The target is the anti-anti-sigma factor from Actinophytocola algeriensis.

Target sequence: MGEVDLTTAPLLSAQLELAEAVVVPPAPVILDLTRVTFFESAGVNVLLDHHGRCTELGTRLQVVGSRSVTRVLALVGVDKVIQVVSSQPGPPSESPSLA

Starting minibinder: QNPIVVPFPTKEEIKKGEFKDTQKFIKYVLKNASPKERKRLKKVIKKYKKLLYKYRIKLKKEN

In silico complex, binder last:
Amino acid sequence: MGEVDLTTAPLLSAQLELAEAVVVPPAPVILDLTRVTFFESAGVNVLLDHHGRCTELGTRLQVVGSRSVTRVLALVGVDKVIQVVSSQPGPPSESPSLA
Amino acid sequence: QNPIVVPFPTKEEIKKGEFKDTQKFIKYVLKNASPKERKRLKKVIKKYKKLLYKYRIKLKKEN
Repeated sequence: MGEVDLTTAPLLSAQLELAEAVVVPPAPVILDLTRVTFFESAGVNVLLDHHGRCTELGTRLQVVGSRSVTRVLALVGVDKVIQVVSSQPGPPSESPSLA
Repeated sequence: QNPIVVPFPTKEEIKKGEFKDTQKFIKYVLKNASPKERKRLKKVIKKYKKLLYKYRIKLKKEN
């Protein structure tokens, strides 16, 4: 399982930098965090910084996350500025849990 | 125009030194980089590999 924290955030930043150098706008940069189980504030800062860099390039940063990552990003409001997609099938607007 | 999919390595992959997804990603990046960018990107990859090695040592200390 993967973890994004203060120690590994520089790894994430370096990988995003590589993608940004070869992306052809407007095609998106898609970060695959589906195997990440822990995602902390250091990772949020990386995502926001690279969101800005992708925007400057004329593209977008998108995140595909595990349940854990998607929940954390929603909790801190990152999904309001960066498209975050769950690796699970998309829920219908009328979730069965509303019963 | 194809999106660029960026992987992130697991602790298990780092401990074993088995970076198949990361290696495929780096290979794709170098193949698709312009000659000018390729030189710069090799420096970024060198930094990335140093970070991976440093983290691998930390993970081994936890055992």

Every structure and outcome here was computed by a predictive model, and nothing was measured in the laboratory.

The first trial changed binder Thr10 to Asn, and the design ranked worse than the start. Threonine had rested against target Met1 and Arg35, whereas asparagine kept only Met1. Binder Glu12 also lost its hydrogen bond to the Met1 backbone, suggesting that threonine helped position this stretch.

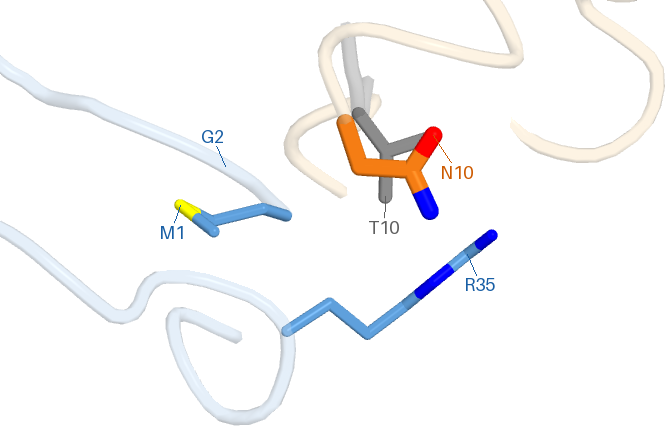
Binder Thr10 to Asn near target Met1, Gly2 and Arg35, with the old side chain gray, the new one orange and target residues blue. Only one of the repeated predictions is pictured each time, with dashes for its possible hydrogen bonds; the text goes by what most predictions agree on, which may be fewer bonds.

Trial 2 changed Phe25 to Tyr and Tyr55 to Asp, and the modelled interaction got weaker. Tyr25 added hydrogen bonds to the backbone of target Gln15 and Ala19 but gave up packing against Ala19. In the binder's third helix, the short, charged aspartate only grazed target Thr7 and Thr8, where the ring had lain. Either loss of packing could have been responsible.

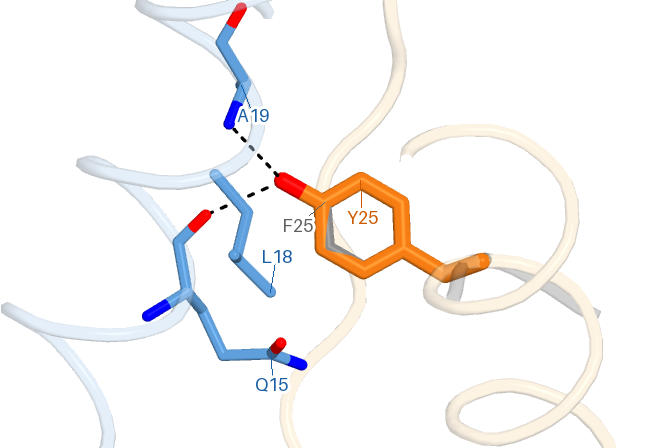
Binder Phe25 to Tyr beside target Gln15, Leu18 and Ala19.

Trial 3 combined Gln1 to Val, Pro7 to Glu and Tyr48 to Val, and ranked about level with the current lead. Val1 settled against target Val24 and Ala27. Glu7 formed a salt bridge with target Arg35, though it sat near the like charge of Asp32. Val48 kept target Ala14 but lost the tyrosine's contact with Leu11 and hydrogen bond to Gln15. Gains and losses may have cancelled.

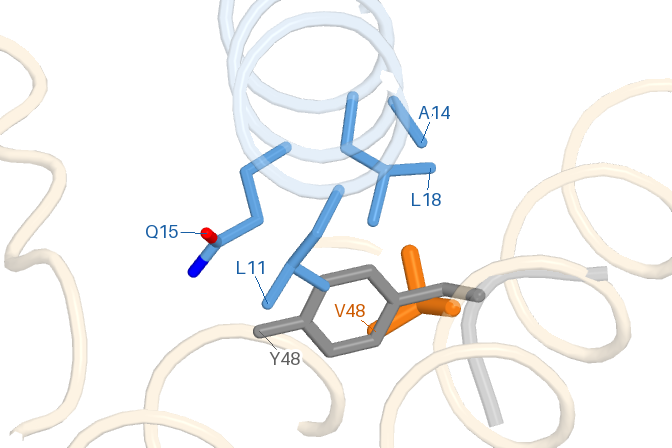
Binder Tyr48 to Val facing target Leu11, Ala14, Gln15 and Leu18.

In trial 4, Gln1 to Leu and Thr10 to His brought a large predicted loss. Leu1 found target Pro26, and His10 still touched target Met1 and Arg35. However, binder Lys11 and Glu12 lost their hydrogen bonds to the Met1 backbone, and Lys11 no longer packed against target Glu3. The bulkier ring may have displaced these neighbours, though neither change was tested alone.

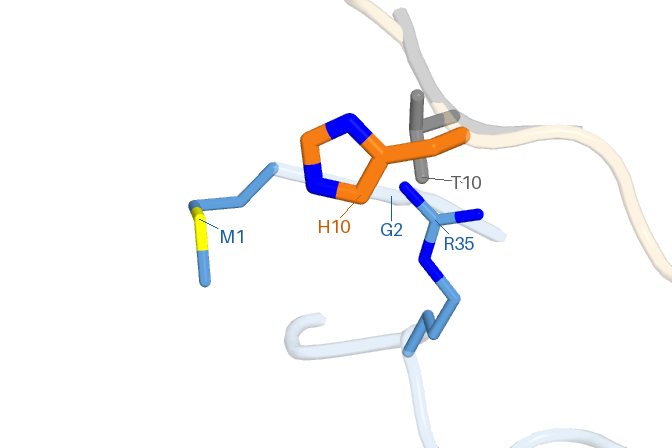
Binder Thr10 to His near target Met1, Gly2 and Arg35.

With Phe8 to Glu, Pro9 to Lys and Tyr55 to Phe, trial 5 scored far below the current lead. Phe8 had filled a hydrophobic patch formed by target Val4, Leu11, Leu12, Leu33 and Val36. Glutamate kept only Val36, although its backbone bonded to target Asp32, and the binder's nearby contacts with target Met1 and Glu3 thinned. Position 9 hardly touched the target either way, while Phe55 kept target Thr7 and Thr8 and added Leu11. Replacing the ring at position 8 with a charge was the likeliest cause.

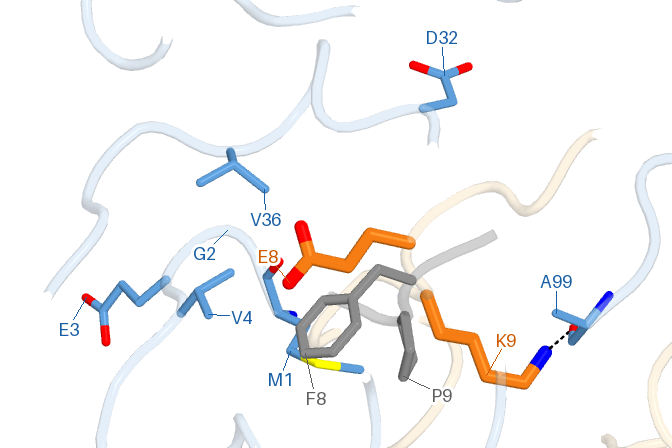
Binder Phe8 to Glu and Pro9 to Lys, with target residues including Met1, Val4, Asp32 and Val36.

Trial 6 made Thr10 to Val and Glu13 to Asp, and the predicted effect was negative. Val10 kept target Met1 and Arg35 and added Gly2, while Asp13 preserved the salt bridge to Arg35. Elsewhere, binder Asp21 lost its own bridge to Arg35, and binder Phe8 left target Leu11. Even these conservative changes seemed to unsettle their surroundings.

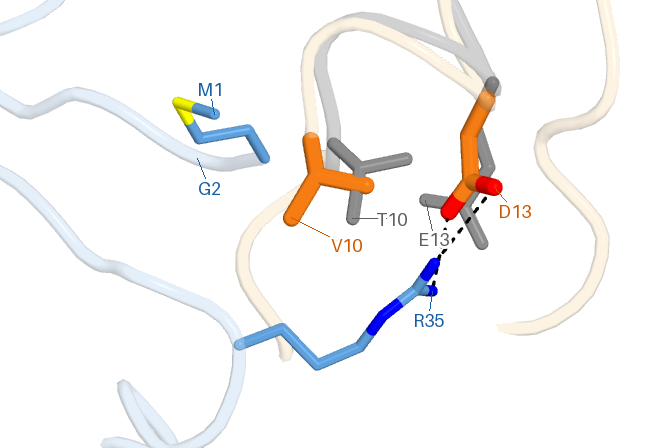
Binder Thr10 to Val and Glu13 to Asp near target Met1, Gly2 and Arg35.

Trial 7, Leu41 to Ala, left the ranking essentially unchanged. Leucine had lain against target Leu18 and Ala21, and alanine only brushed Leu18. Binder Tyr28 picked up target Val22, while binder Asp21 lost its bridge to target Arg35. A large side chain at position 41 was apparently dispensable.

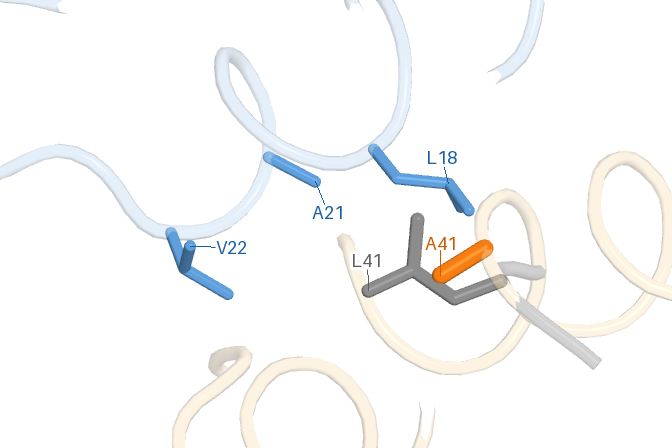
Binder Leu41 to Ala beside target Leu18, Ala21 and Val22.

Val44 to Arg and Leu51 to Met, in trial 8, gave neither a predicted gain nor a loss. Arg44 largely withdrew from target Glu17 and Leu18, and binder Arg40 lost its salt bridge to Glu17. The flexible Met51 kept target Pro10 and Leu11 and reached Ala14, perhaps compensating.

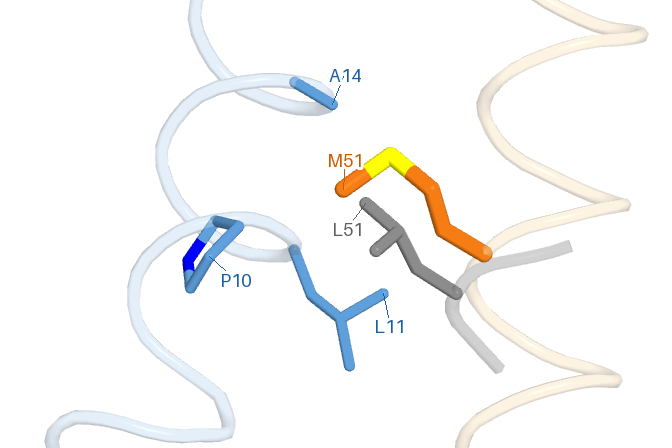
Binder Leu51 to Met facing target Pro10, Leu11 and Ala14.

Trial 9 changed Gln1 to Leu, Asn2 to Val and Glu12 to Val, and ranked worse. Leu1 gained packing against target Val24, and position 2 stayed only marginally in touch with target Ala27. Val12, with no polar side chain, lost the hydrogen bond to the backbone of target Met1, a plausible source of the setback.

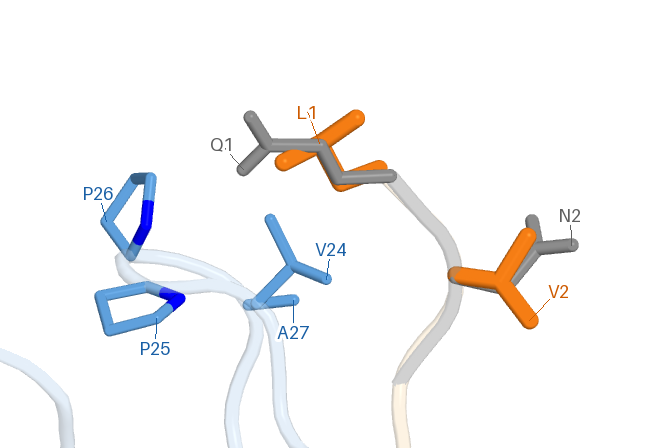
Binder Gln1 to Leu and Asn2 to Val near target Val24, Pro25, Pro26 and Ala27.

Trial 10 shortened Ile45 to Val and scored about even with the current lead. Both branched side chains met target Leu18, so the extra carbon seemed unnecessary.

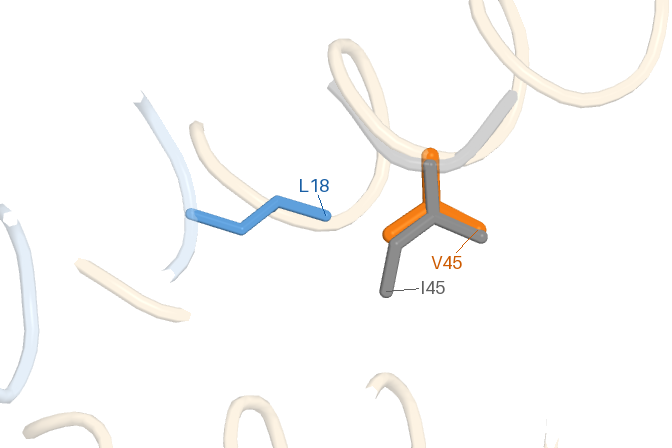
Binder Ile45 to Val beside target Leu18.

In trial 11, Asn2 to Pro and Ile4 to Val made the modelled interaction stronger, and both were carried forward. Val4 preserved the binder strand's backbone hydrogen bonds to target Pro28 and Ile30, and added target Val22 to its contacts with Ala19 and Val23. Pro2, like the asparagine, only skimmed target Ala27. The smaller valine may have fitted more snugly, or proline may have stiffened the approach to the strand.

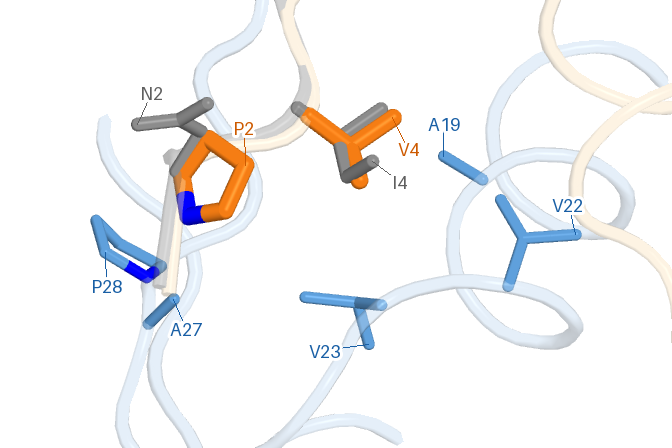
Binder Ile4 to Val and Asn2 to Pro near target Ala19, Val22, Val23, Ala27 and Pro28.

Trial 12 introduced Pro3 to Phe and Val29 to Leu, and ranked far worse than the current lead. Phe3 still met target Pro28 and Ile30, and Leu29 still met target Leu18 and Val22. Some contacts appeared elsewhere, but binder Glu12 lost target Met1, Phe25 lost Gln15, and Asn32 lost Val22. The extra bulk may have shifted the binder, although the contacts did not fully explain so large a drop.

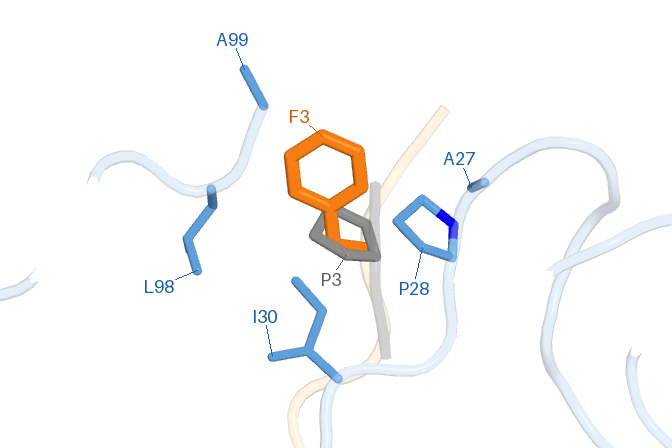
Binder Pro3 to Phe, with target residues including Ala27, Pro28 and Ile30.

Lys49 to Tyr, in trial 13, produced a predicted gain and joined the current lead. Neither side chain made lasting contact with the target, so the contacts offered no explanation. An effect on the binder's own fold was one possibility.

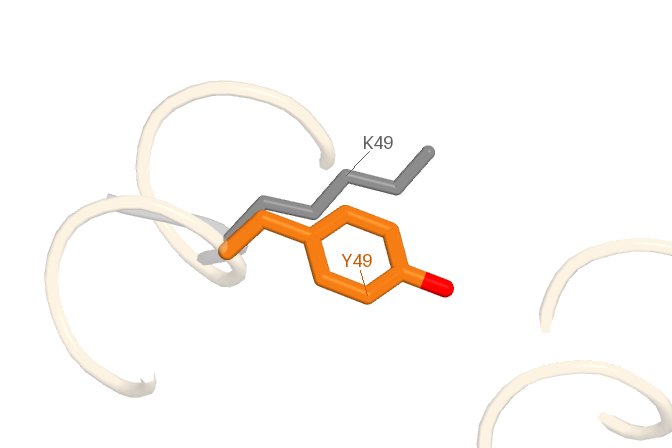
Binder Lys49 to Tyr, with no target residue close enough to be drawn.

Trial 14 changed Val44 to Ile, Lys47 to Leu and Lys58 to Arg, and the predicted effect was neutral. Ile44 touched the same target Ala14, Glu17 and Leu18, position 47 had no stable partner either way, and Arg58 preserved a hydrogen bond to target Thr7.

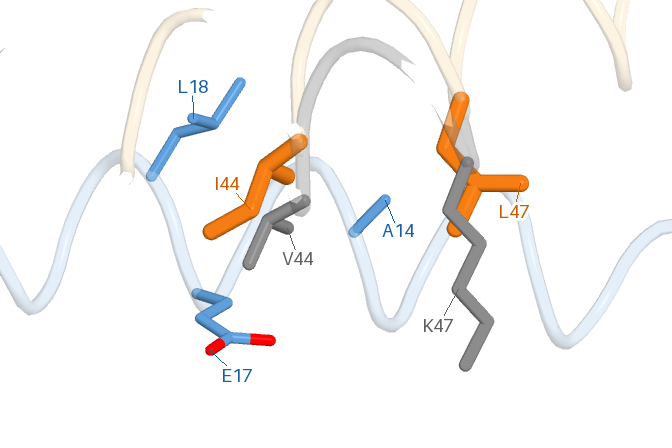
Binder Val44 to Ile and Lys47 to Leu near target Ala14, Glu17 and Leu18.

Trial 15, with Val5 to Leu, Leu41 to Glu and Tyr55 to Asn, scored far below the current lead. Leu5 gained packing against target Ile30. Glu41 put a charge against hydrophobic target Leu18 and Ala21, and binder Arg40 lost its bridge to target Glu17. Asn55, like the earlier aspartate, hardly reached target Thr7 and Thr8. Both the misplaced charge and the missing ring were plausible causes.

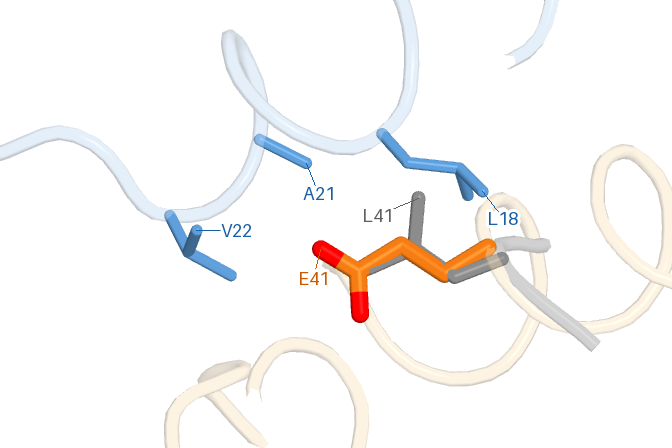
Binder Leu41 to Glu beside target Leu18, Ala21 and Val22.

Gln1 to Asn and Ile14 to Val, in trial 16, ranked much the same as the current lead. Asn1 rested on target Val24 as glutamine had in that design, and position 14 stayed out of steady contact.

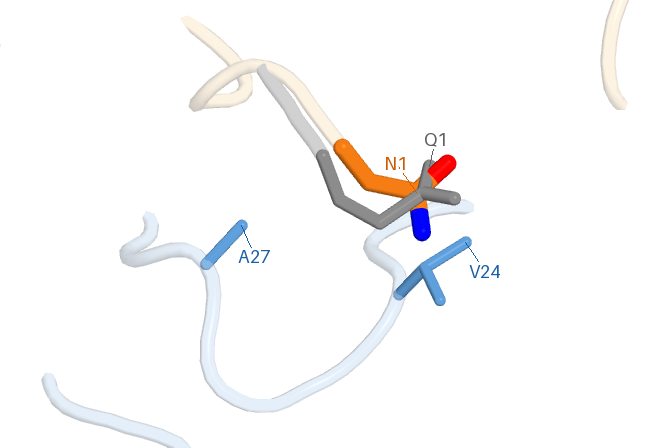
Binder Gln1 to Asn near target Val24 and Ala27.

Trial 17 combined Phe19 to Leu, Leu41 to Ile and Ile57 to Gln. It ranked better, and all three changes were kept. Ile41 held target Ala21 but let go of Leu18, while positions 19 and 57 had no consistent target contact before or after. The contacts did not explain the predicted gain, and no single change could take the credit.

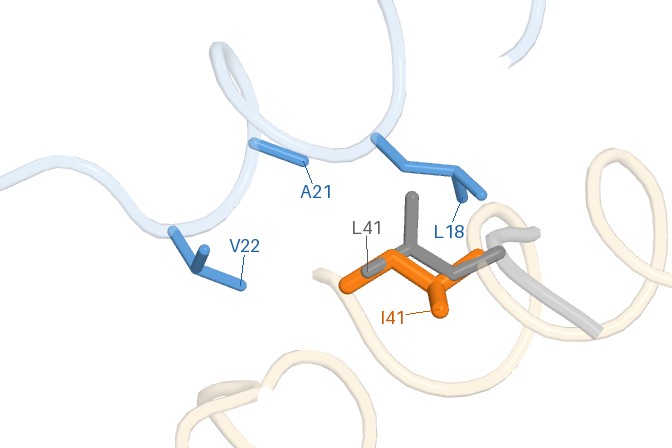
Binder Leu41 to Ile beside target Leu18, Ala21 and Val22.

That design was the best overall and ranked far better than the start, with a confidently predicted interface. It carried Asn2 to Pro, Ile4 to Val, Phe19 to Leu, Leu41 to Ile, Lys49 to Tyr and Ile57 to Gln.

Final sequence: QPPVVVPFPTKEEIKKGELKDTQKFIKYVLKNASPKERKRIKKVIKKYYKLLYKYRQKLKKEN

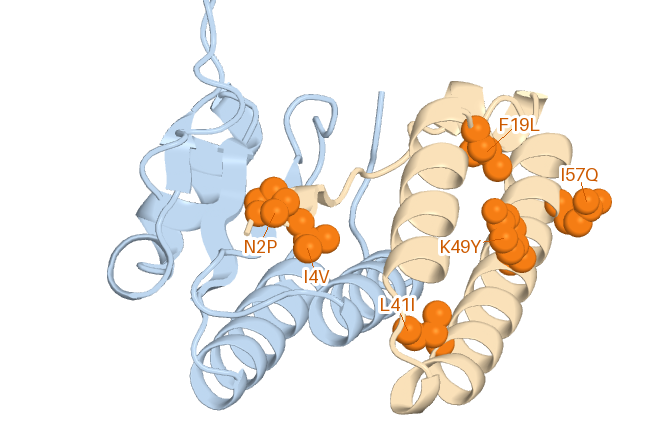
The whole final complex, with the target pale blue, the binder pale orange and side chains that differ from the start as orange spheres.

So what did this target want? The predictions favored a short binder strand, with valines at positions 4 and 6, pairing with the target backbone at Pro28, Ile30 and Asp32, followed by Phe8 in the hydrophobic patch. They favored keeping binder Thr10, Lys11 and Glu12 around target Met1 and Glu3, with acids at positions 13 and 21 facing target Arg35. Along the target's helix, the favored design placed Phe25, Val29 and branched hydrophobic residues at 44 and 45 around target Leu18, and Tyr48, Leu51 and Leu52 around target Leu11. Tyr55 covered target Thr7 and Thr8.

Position 41 tolerated alanine and position 45 valine, while some predicted gains involved residues with no steady target contact. The predictions argued against replacing Thr10 and, less certainly because these changes came in groups, against a charge at 8 or 41, losing the polar side chain at 12, extra bulk at 3 or 29, and short polar residues at 55.